# Designing a minibinder for acyl carrier protein

The target was acyl carrier protein: MPETIEERVLKVIAKTQRIPVETVTPQSSFEELGIDSMDSINILFDLESEFEVEIDDEQARHIRYVHEMIAGVTKLLEAKEKASQES

The starting minibinder: SRIMRVLQELYEELGISNIGEIIKELREEVEIEDPELLEFLESISEDISIEELIERLSEFGKEREREEGEVSDEVLDLYYGLMRIAREEKRRQQ

Predicted starting complex, target first:
Amino acid sequence: MPETIEERVLKVIAKTQRIPVETVTPQSSFEELGIDSMDSINILFDLESEFEVEIDDEQARHIRYVHEMIAGVTKLLEAKEKASQES
Amino acid sequence: SRIMRVLQELYEELGISNIGEIIKELREEVEIEDPELLEFLESISEDISIEELIERLSEFGKEREREEGEVSDEVLDLYYGLMRIAREEKRRQQ
């Protein structure tokens, strides 16, 4: 069974920040995880590679919670799937 | 962003071996408003590698956030754009 989108996002954050995955939850804030602005760019870049999507980093840099990142990736993947069905 | 778009266009025109010239042309084409970023860009060597530039820019941004509590959108745009270029260049060498 493939991992959920949520599980994959949590793993990317944990891997990029080099912290234990069990410390990263959807309810975690970037502040409590020690994620600064440059770190958030690294995470966005790694999410693009993991999910093969383009993330509008200008809109994404206002995110402060892990669940917001999960929701954004989910929305992008839904849009990507819809576009492929229409072609 | 305009920085990312212009950066990508210059990379496609001049190629990765000219990253220093690309940065010089970027400064001339885009009116960068962050004076500390301008100072940083003026300090880099014309023959810098993209890997070294990314590393130095990351250090610059973290220092700015530590000292001032924030880093400009222009710094973040440039960083993201350079990382995308480095990824694209790696694929071309495959």

All structures and binding outcomes here were computed, and experiments might show something different.

## Step 1: Y79→G

Predicted affinity following Y79→G turned out lower, and the starting design stayed. From the binder's fifth helix, the tyrosine had lain against target M38, I41 and N42, hydrogen-bonding to N42. Glycine only grazed M38. Removing the ring probably left this largely nonpolar patch uncovered, and glycine also tends to destabilize helices.

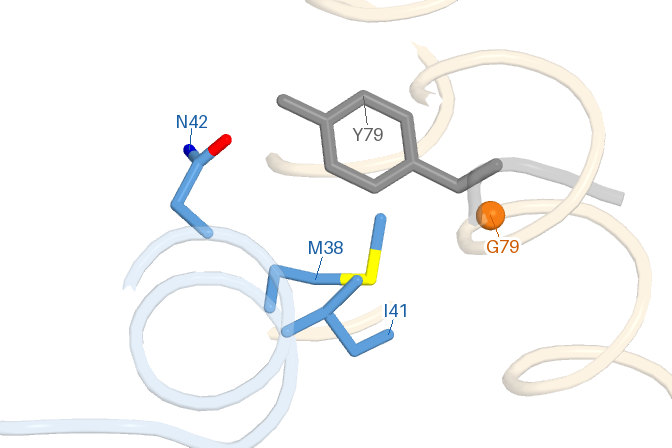
Y79→G beside target M38, I41 and N42, with the old side chain gray, the new one orange and target residues blue. Each close-up shows one of several predicted models, with close polar atoms joined by dashes; a bond that most other predictions lack is treated as absent in the text.

## Step 2: G61→E and Y79→R

This form was predicted to perform far worse than the best design so far. The glutamate, in helix 4, packed against target M38. The arginine hydrogen-bonded to target N42 and the M38 backbone but lacked the tyrosine's packing, and binder K62 lost its salt bridges. Either substitution could have been responsible.

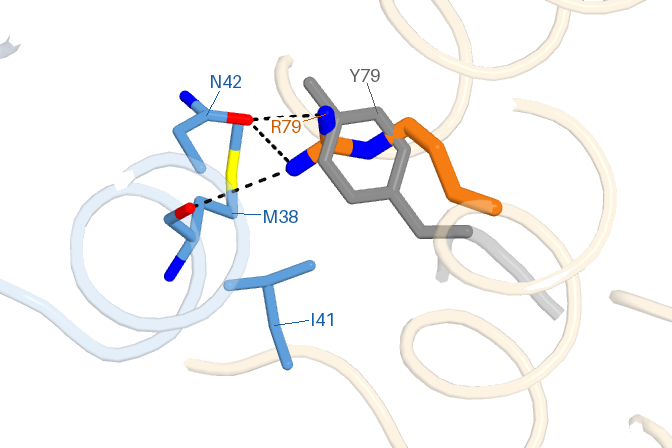
Y79→R with target M38, I41 and N42.

## Step 3: L57→R

Carrying L57→R, the binder was expected to attach far less firmly. Both side chains merely brushed target M38, so the contacts did not explain the loss. The leucine, in helix 4, may have supported the binder's own fold.

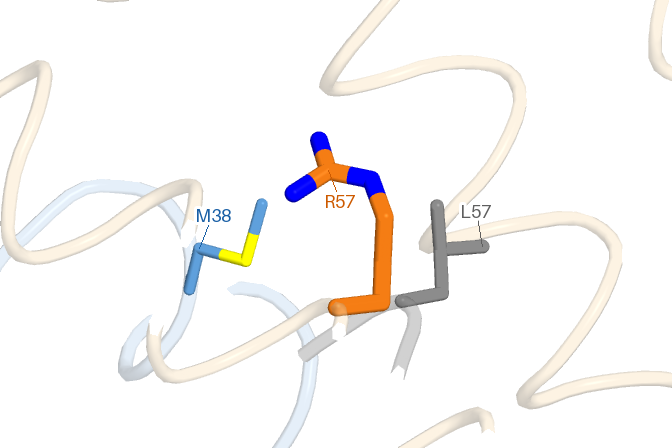
L57→R near target M38.

## Step 4: M4→Q and K62→L

Computed affinity following M4→Q and K62→L came out lower. The glutamine, in helix 1, turned a faint contact with target D57 into a hydrogen bond. In helix 4, leucine gave up the lysine's salt bridges to target D36 and D39 and its packing on M38. Losing a positive charge beside those aspartates was the likelier cause, though it was not isolated.

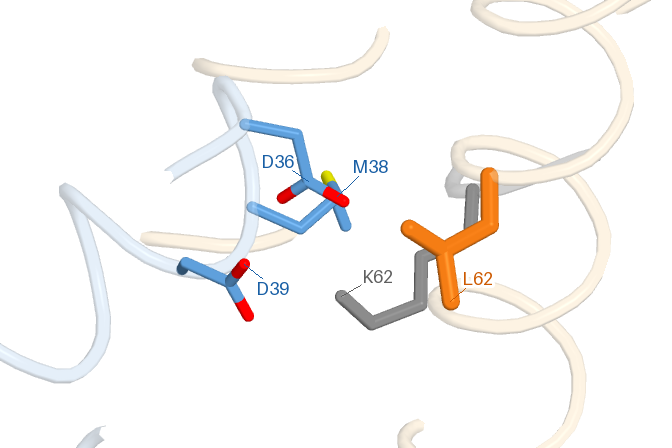
K62→L with target D36, M38 and D39.

## Step 5: Y80→F and M83→R

The model had this form performing better, and it became the best design so far. Both positions lay in helix 5. Phenylalanine kept the tyrosine's packing against target I41, L44, F45, E48 and D57, while dropping its hydrogen bond to E48. Arginine rested on target F45, as methionine had, and added a hydrogen bond to N42. A nonpolar ring may have suited this partly hydrophobic surface, but neither substitution could be credited alone.

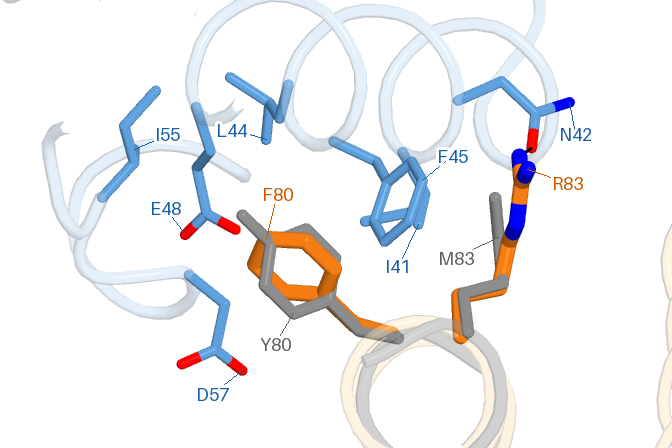
Y80→F and M83→R among target I41, N42, L44, F45 and E48.

## Step 6: K62→R and Y79→H

With K62→R and Y79→H, the binder was predicted to hold far less firmly, and both were dropped. Arginine preserved the lysine's contacts with target D36, M38 and D39. Histidine still packed on target M38 and I41 but no longer engaged N42. This pointed tentatively to the smaller, more polar ring as the problem.

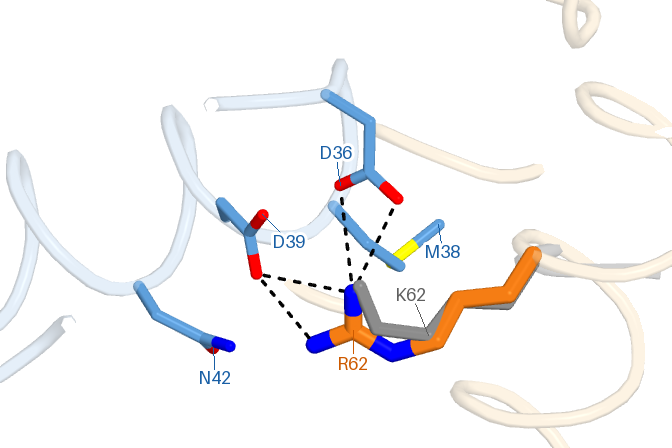
K62→R with target D36, M38 and D39.

## Step 7: D77→L

Predicted affinity following D77→L was about unchanged, so the aspartate stayed. From helix 5, it had formed a salt bridge with target R61 while sitting near the like-charged target D57. Leucine simply packed on D57. Removing an attraction and a repulsion together may have balanced out.

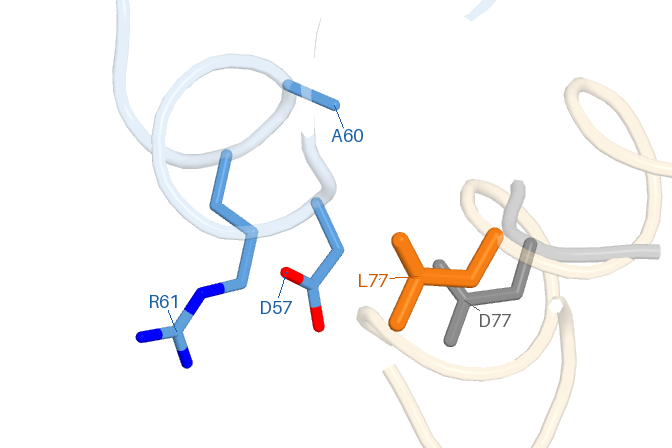
D77→L with target D57, A60 and R61.

## Step 8: L57→Q and R84→D

This form fared far worse in the prediction than the best design so far. Glutamine, like leucine, hardly reached target M38. In helix 5, R84 had made a salt bridge to target E48 and a hydrogen bond to the I55 backbone, whereas aspartate only packed on F45. Reversing the charge near E48 was plausibly costly, but replacing binder L57 had already hurt on its own.

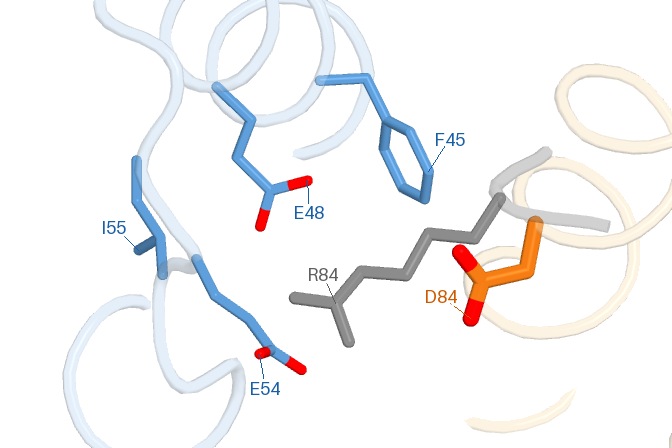
R84→D with target F45, E48, E54 and I55.

## Step 9: K62→P and V71→I

Carrying K62→P and V71→I, the binder was expected to attach much more weakly. The isoleucine, in a loop, gained packing on target M38. Proline lost the salt bridges to target D36 and D39, and binder E65 let go of target S37. Proline lacks a backbone amide hydrogen and may have distorted helix 4.

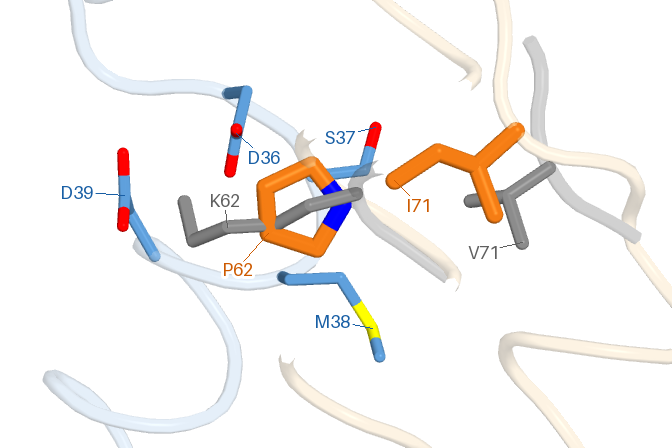
K62→P and V71→I near target D36, S37, M38 and D39.

## Step 10: E65→D and R83→Q

Modelled affinity following E65→D and R83→Q fell. Glutamine kept the arginine's contacts with target N42 and F45. In helix 4, E65 had hydrogen-bonded to the side chain and backbone of target S37. Aspartate lost those bonds yet remained near the negative target D36, suggesting that it was too short to offset the repulsion.

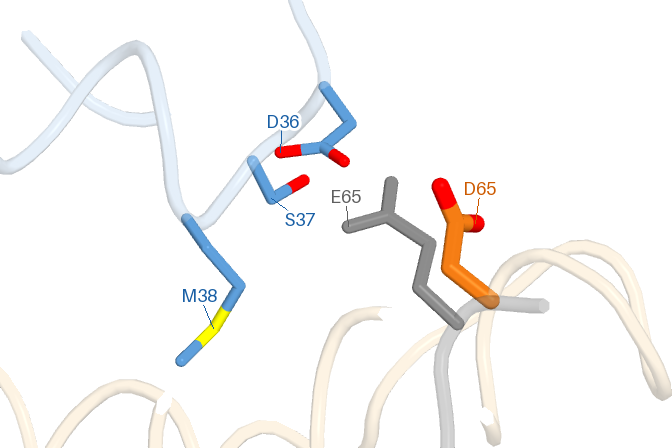
E65→D with target D36, S37 and M38.

## Step 11: R83→I

The R83→I form was predicted to perform on a par with the best design so far, and was not adopted. Isoleucine kept the packing on target F45 without the hydrogen bond to N42. That bond therefore seemed dispensable, at least with a hydrophobic side chain against the ring.

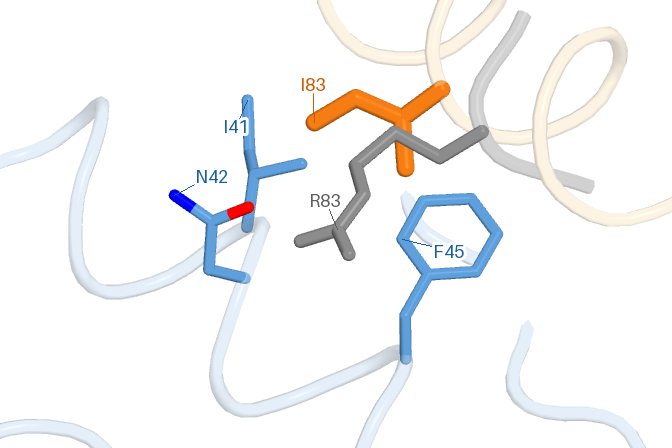
R83→I with target I41, N42 and F45.

## Step 12: E65→R and D77→G

With E65→R and D77→G, the binder was computed to attach far less firmly. Arginine gained a salt bridge to target D36 and packing on M38, but lost the hydrogen bonds to S37. Glycine gave up the salt bridge to target R61. Since leucine had been tolerated at position 77, the likelier causes were the lost S37 bonds or glycine loosening helix 5.

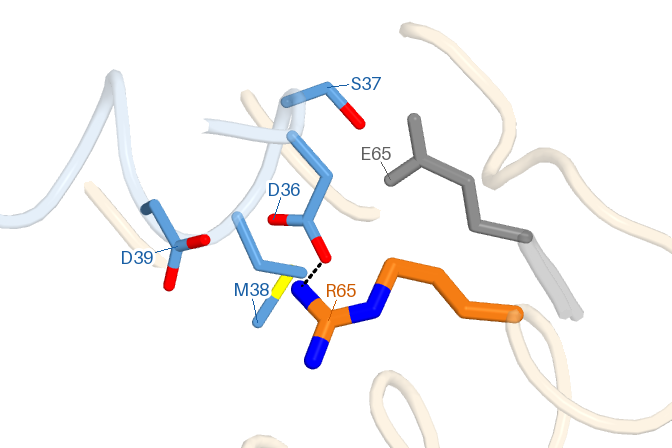
E65→R with target D36, S37, M38 and D39.

## Step 13: L76→A and Y79→R

Predicted affinity following L76→A and Y79→R turned out far lower. Binder L76, in helix 5, had packed against target S37 and I41, and Y79 against M38, I41 and N42. The model could not place this variant reliably, so its contacts were uncertain. Stripping nonpolar cover from I41 was one possible explanation.

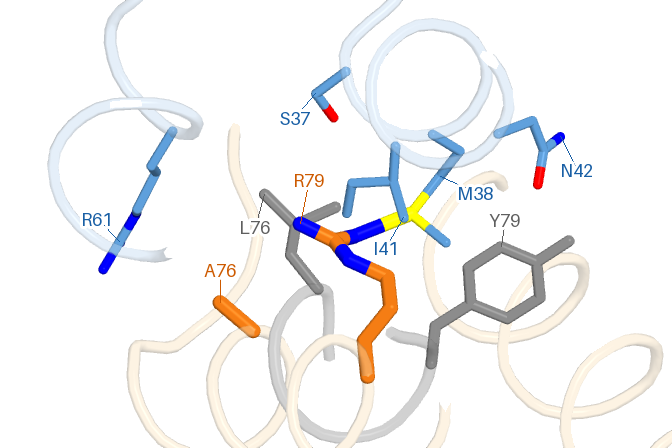
L76→A and Y79→R with target S37, M38, I41 and N42.

## Step 14: R87→Q

The R87→Q form was predicted to outperform the best design so far and was carried forward. Late in helix 5, the arginine had formed a salt bridge with target E48 and hydrogen bonds to S49 and the F45 backbone. Glutamine kept the packing on F45 and hydrogen-bonded to E48, while binder R84 also settled against F45. The contacts did not clearly explain the gain, though a shorter, neutral side chain may have fitted better beside R83 and R84.

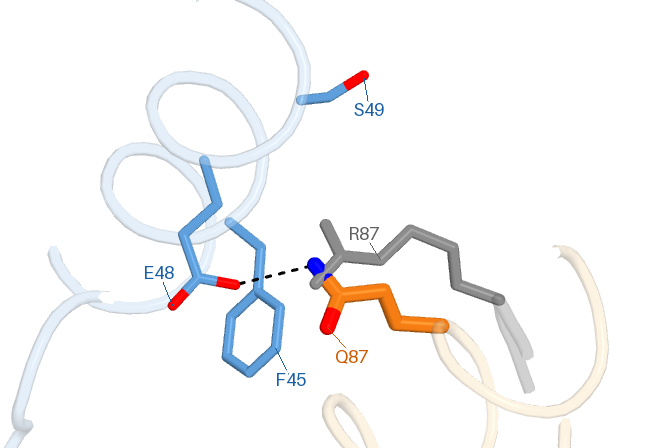
R87→Q with target F45, E48 and S49.

## Step 15: R83→S and R84→A

Carrying R83→S and R84→A, the binder was expected to hold less firmly. Both small residues still touched target F45, but the bonds to target N42, E48 and the I55 backbone disappeared, including binder Q87's bond to E48. Because position 83 had managed without its N42 bond before, losing R84 seemed the likelier cause.

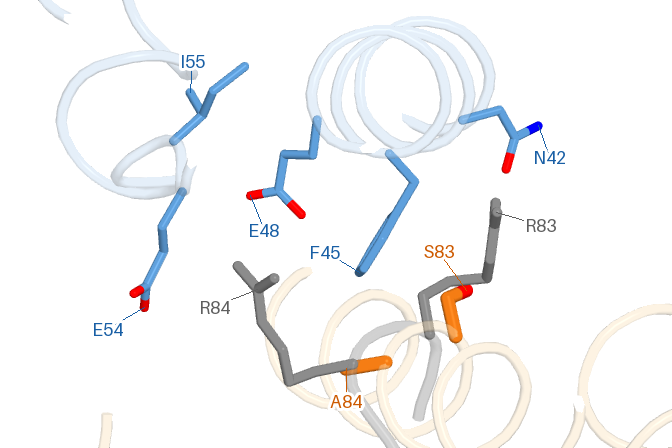
R83→S and R84→A with target N42, F45, E48, E54 and I55.

## Step 16: F80→W

Computed affinity following F80→W stayed about level, and phenylalanine was retained. Tryptophan kept the packing on target I41, F45 and D57 and also reached L44, but binder L76 lost its packing on target I41 and R61. The larger ring apparently traded one contact for others.

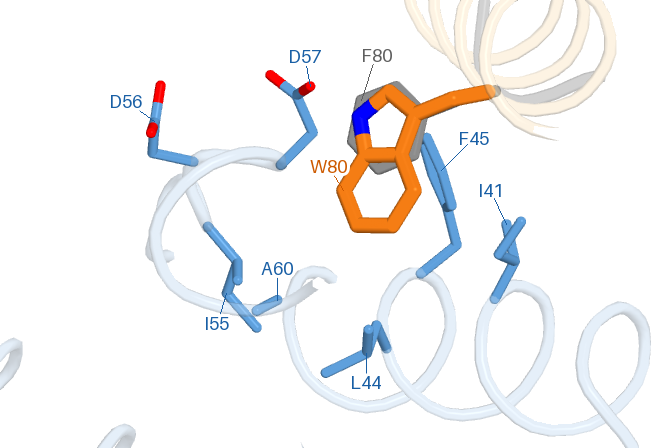
F80→W with target I41, L44, F45 and D57.

## Step 17: D73→N and R84→W

This form was predicted to do worse than the best design so far. The asparagine, early in helix 5, lost the aspartate's salt bridge to target R61. Tryptophan packed on target F45 but lost the arginine's contacts with E48, E54 and I55. Each substitution removed a charge pair, and either could have mattered.

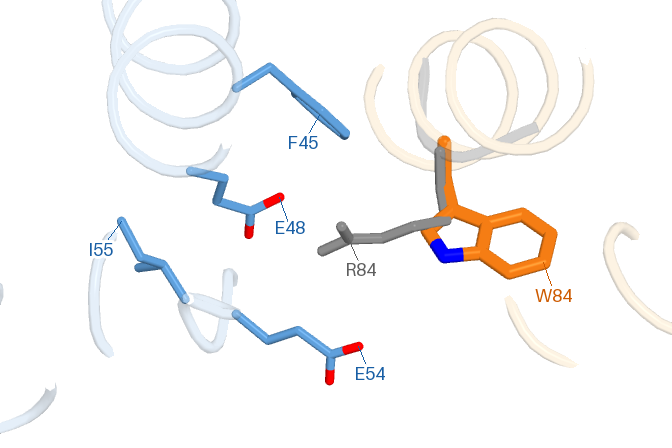
R84→W with target F45, E48, E54 and I55.

## Step 18: L76→I

With L76→I, the binder was expected to attach about as firmly, and leucine stayed. It had packed on target I41 and R61, whereas isoleucine only skimmed these, S37 and M38. Close packing here seemed unnecessary when a similar hydrophobic residue was present.

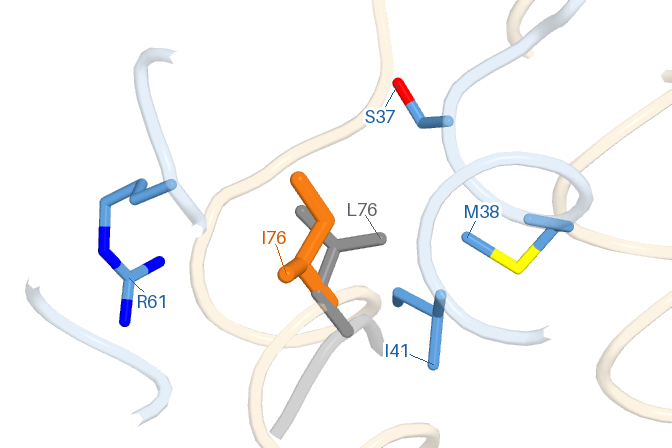
L76→I with target S37, M38, I41 and R61.

## What this target wants from a binder

The best design overall carried Y80→F, M83→R and R87→Q. It was predicted to bind far better than the start, with a confidently modelled interface.

Its sequence: SRIMRVLQELYEELGISNIGEIIKELREEVEIEDPELLEFLESISEDISIEELIERLSEFGKEREREEGEVSDEVLDLYFGLRRIAQEEKRRQQ

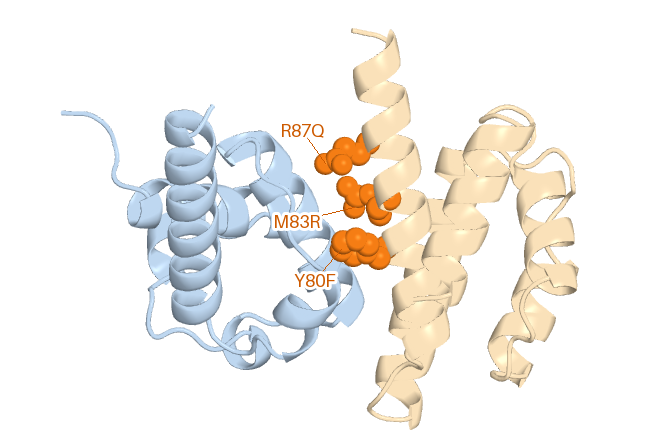
The final complex, with the target pale blue, the binder pale orange and side chains that differ from the start as orange spheres.

The predictions favored a nonpolar center on helix 5, covering target M38, I41 and F45. This meant tyrosine at binder position 79, phenylalanine or tryptophan at 80, and leucine or isoleucine at 76. Position 83 accepted arginine or isoleucine against F45, and 77 accepted aspartate or leucine.

Around that center, they favored specific polar partners: binder K62 for target D36 and D39, E65 for S37, D73 for R61, R84 for E48 and the I55 backbone, and Q87 for E48. Apart from Q87, these preferences rested on paired substitutions and were less certain.

The predictions argued against replacing binder Y79 or L57, although L57 scarcely met the target, and against introducing glycine or proline into the interface helices. They also gave no reason to add salt bridges for their own sake, since neutral glutamine outperformed arginine at position 87.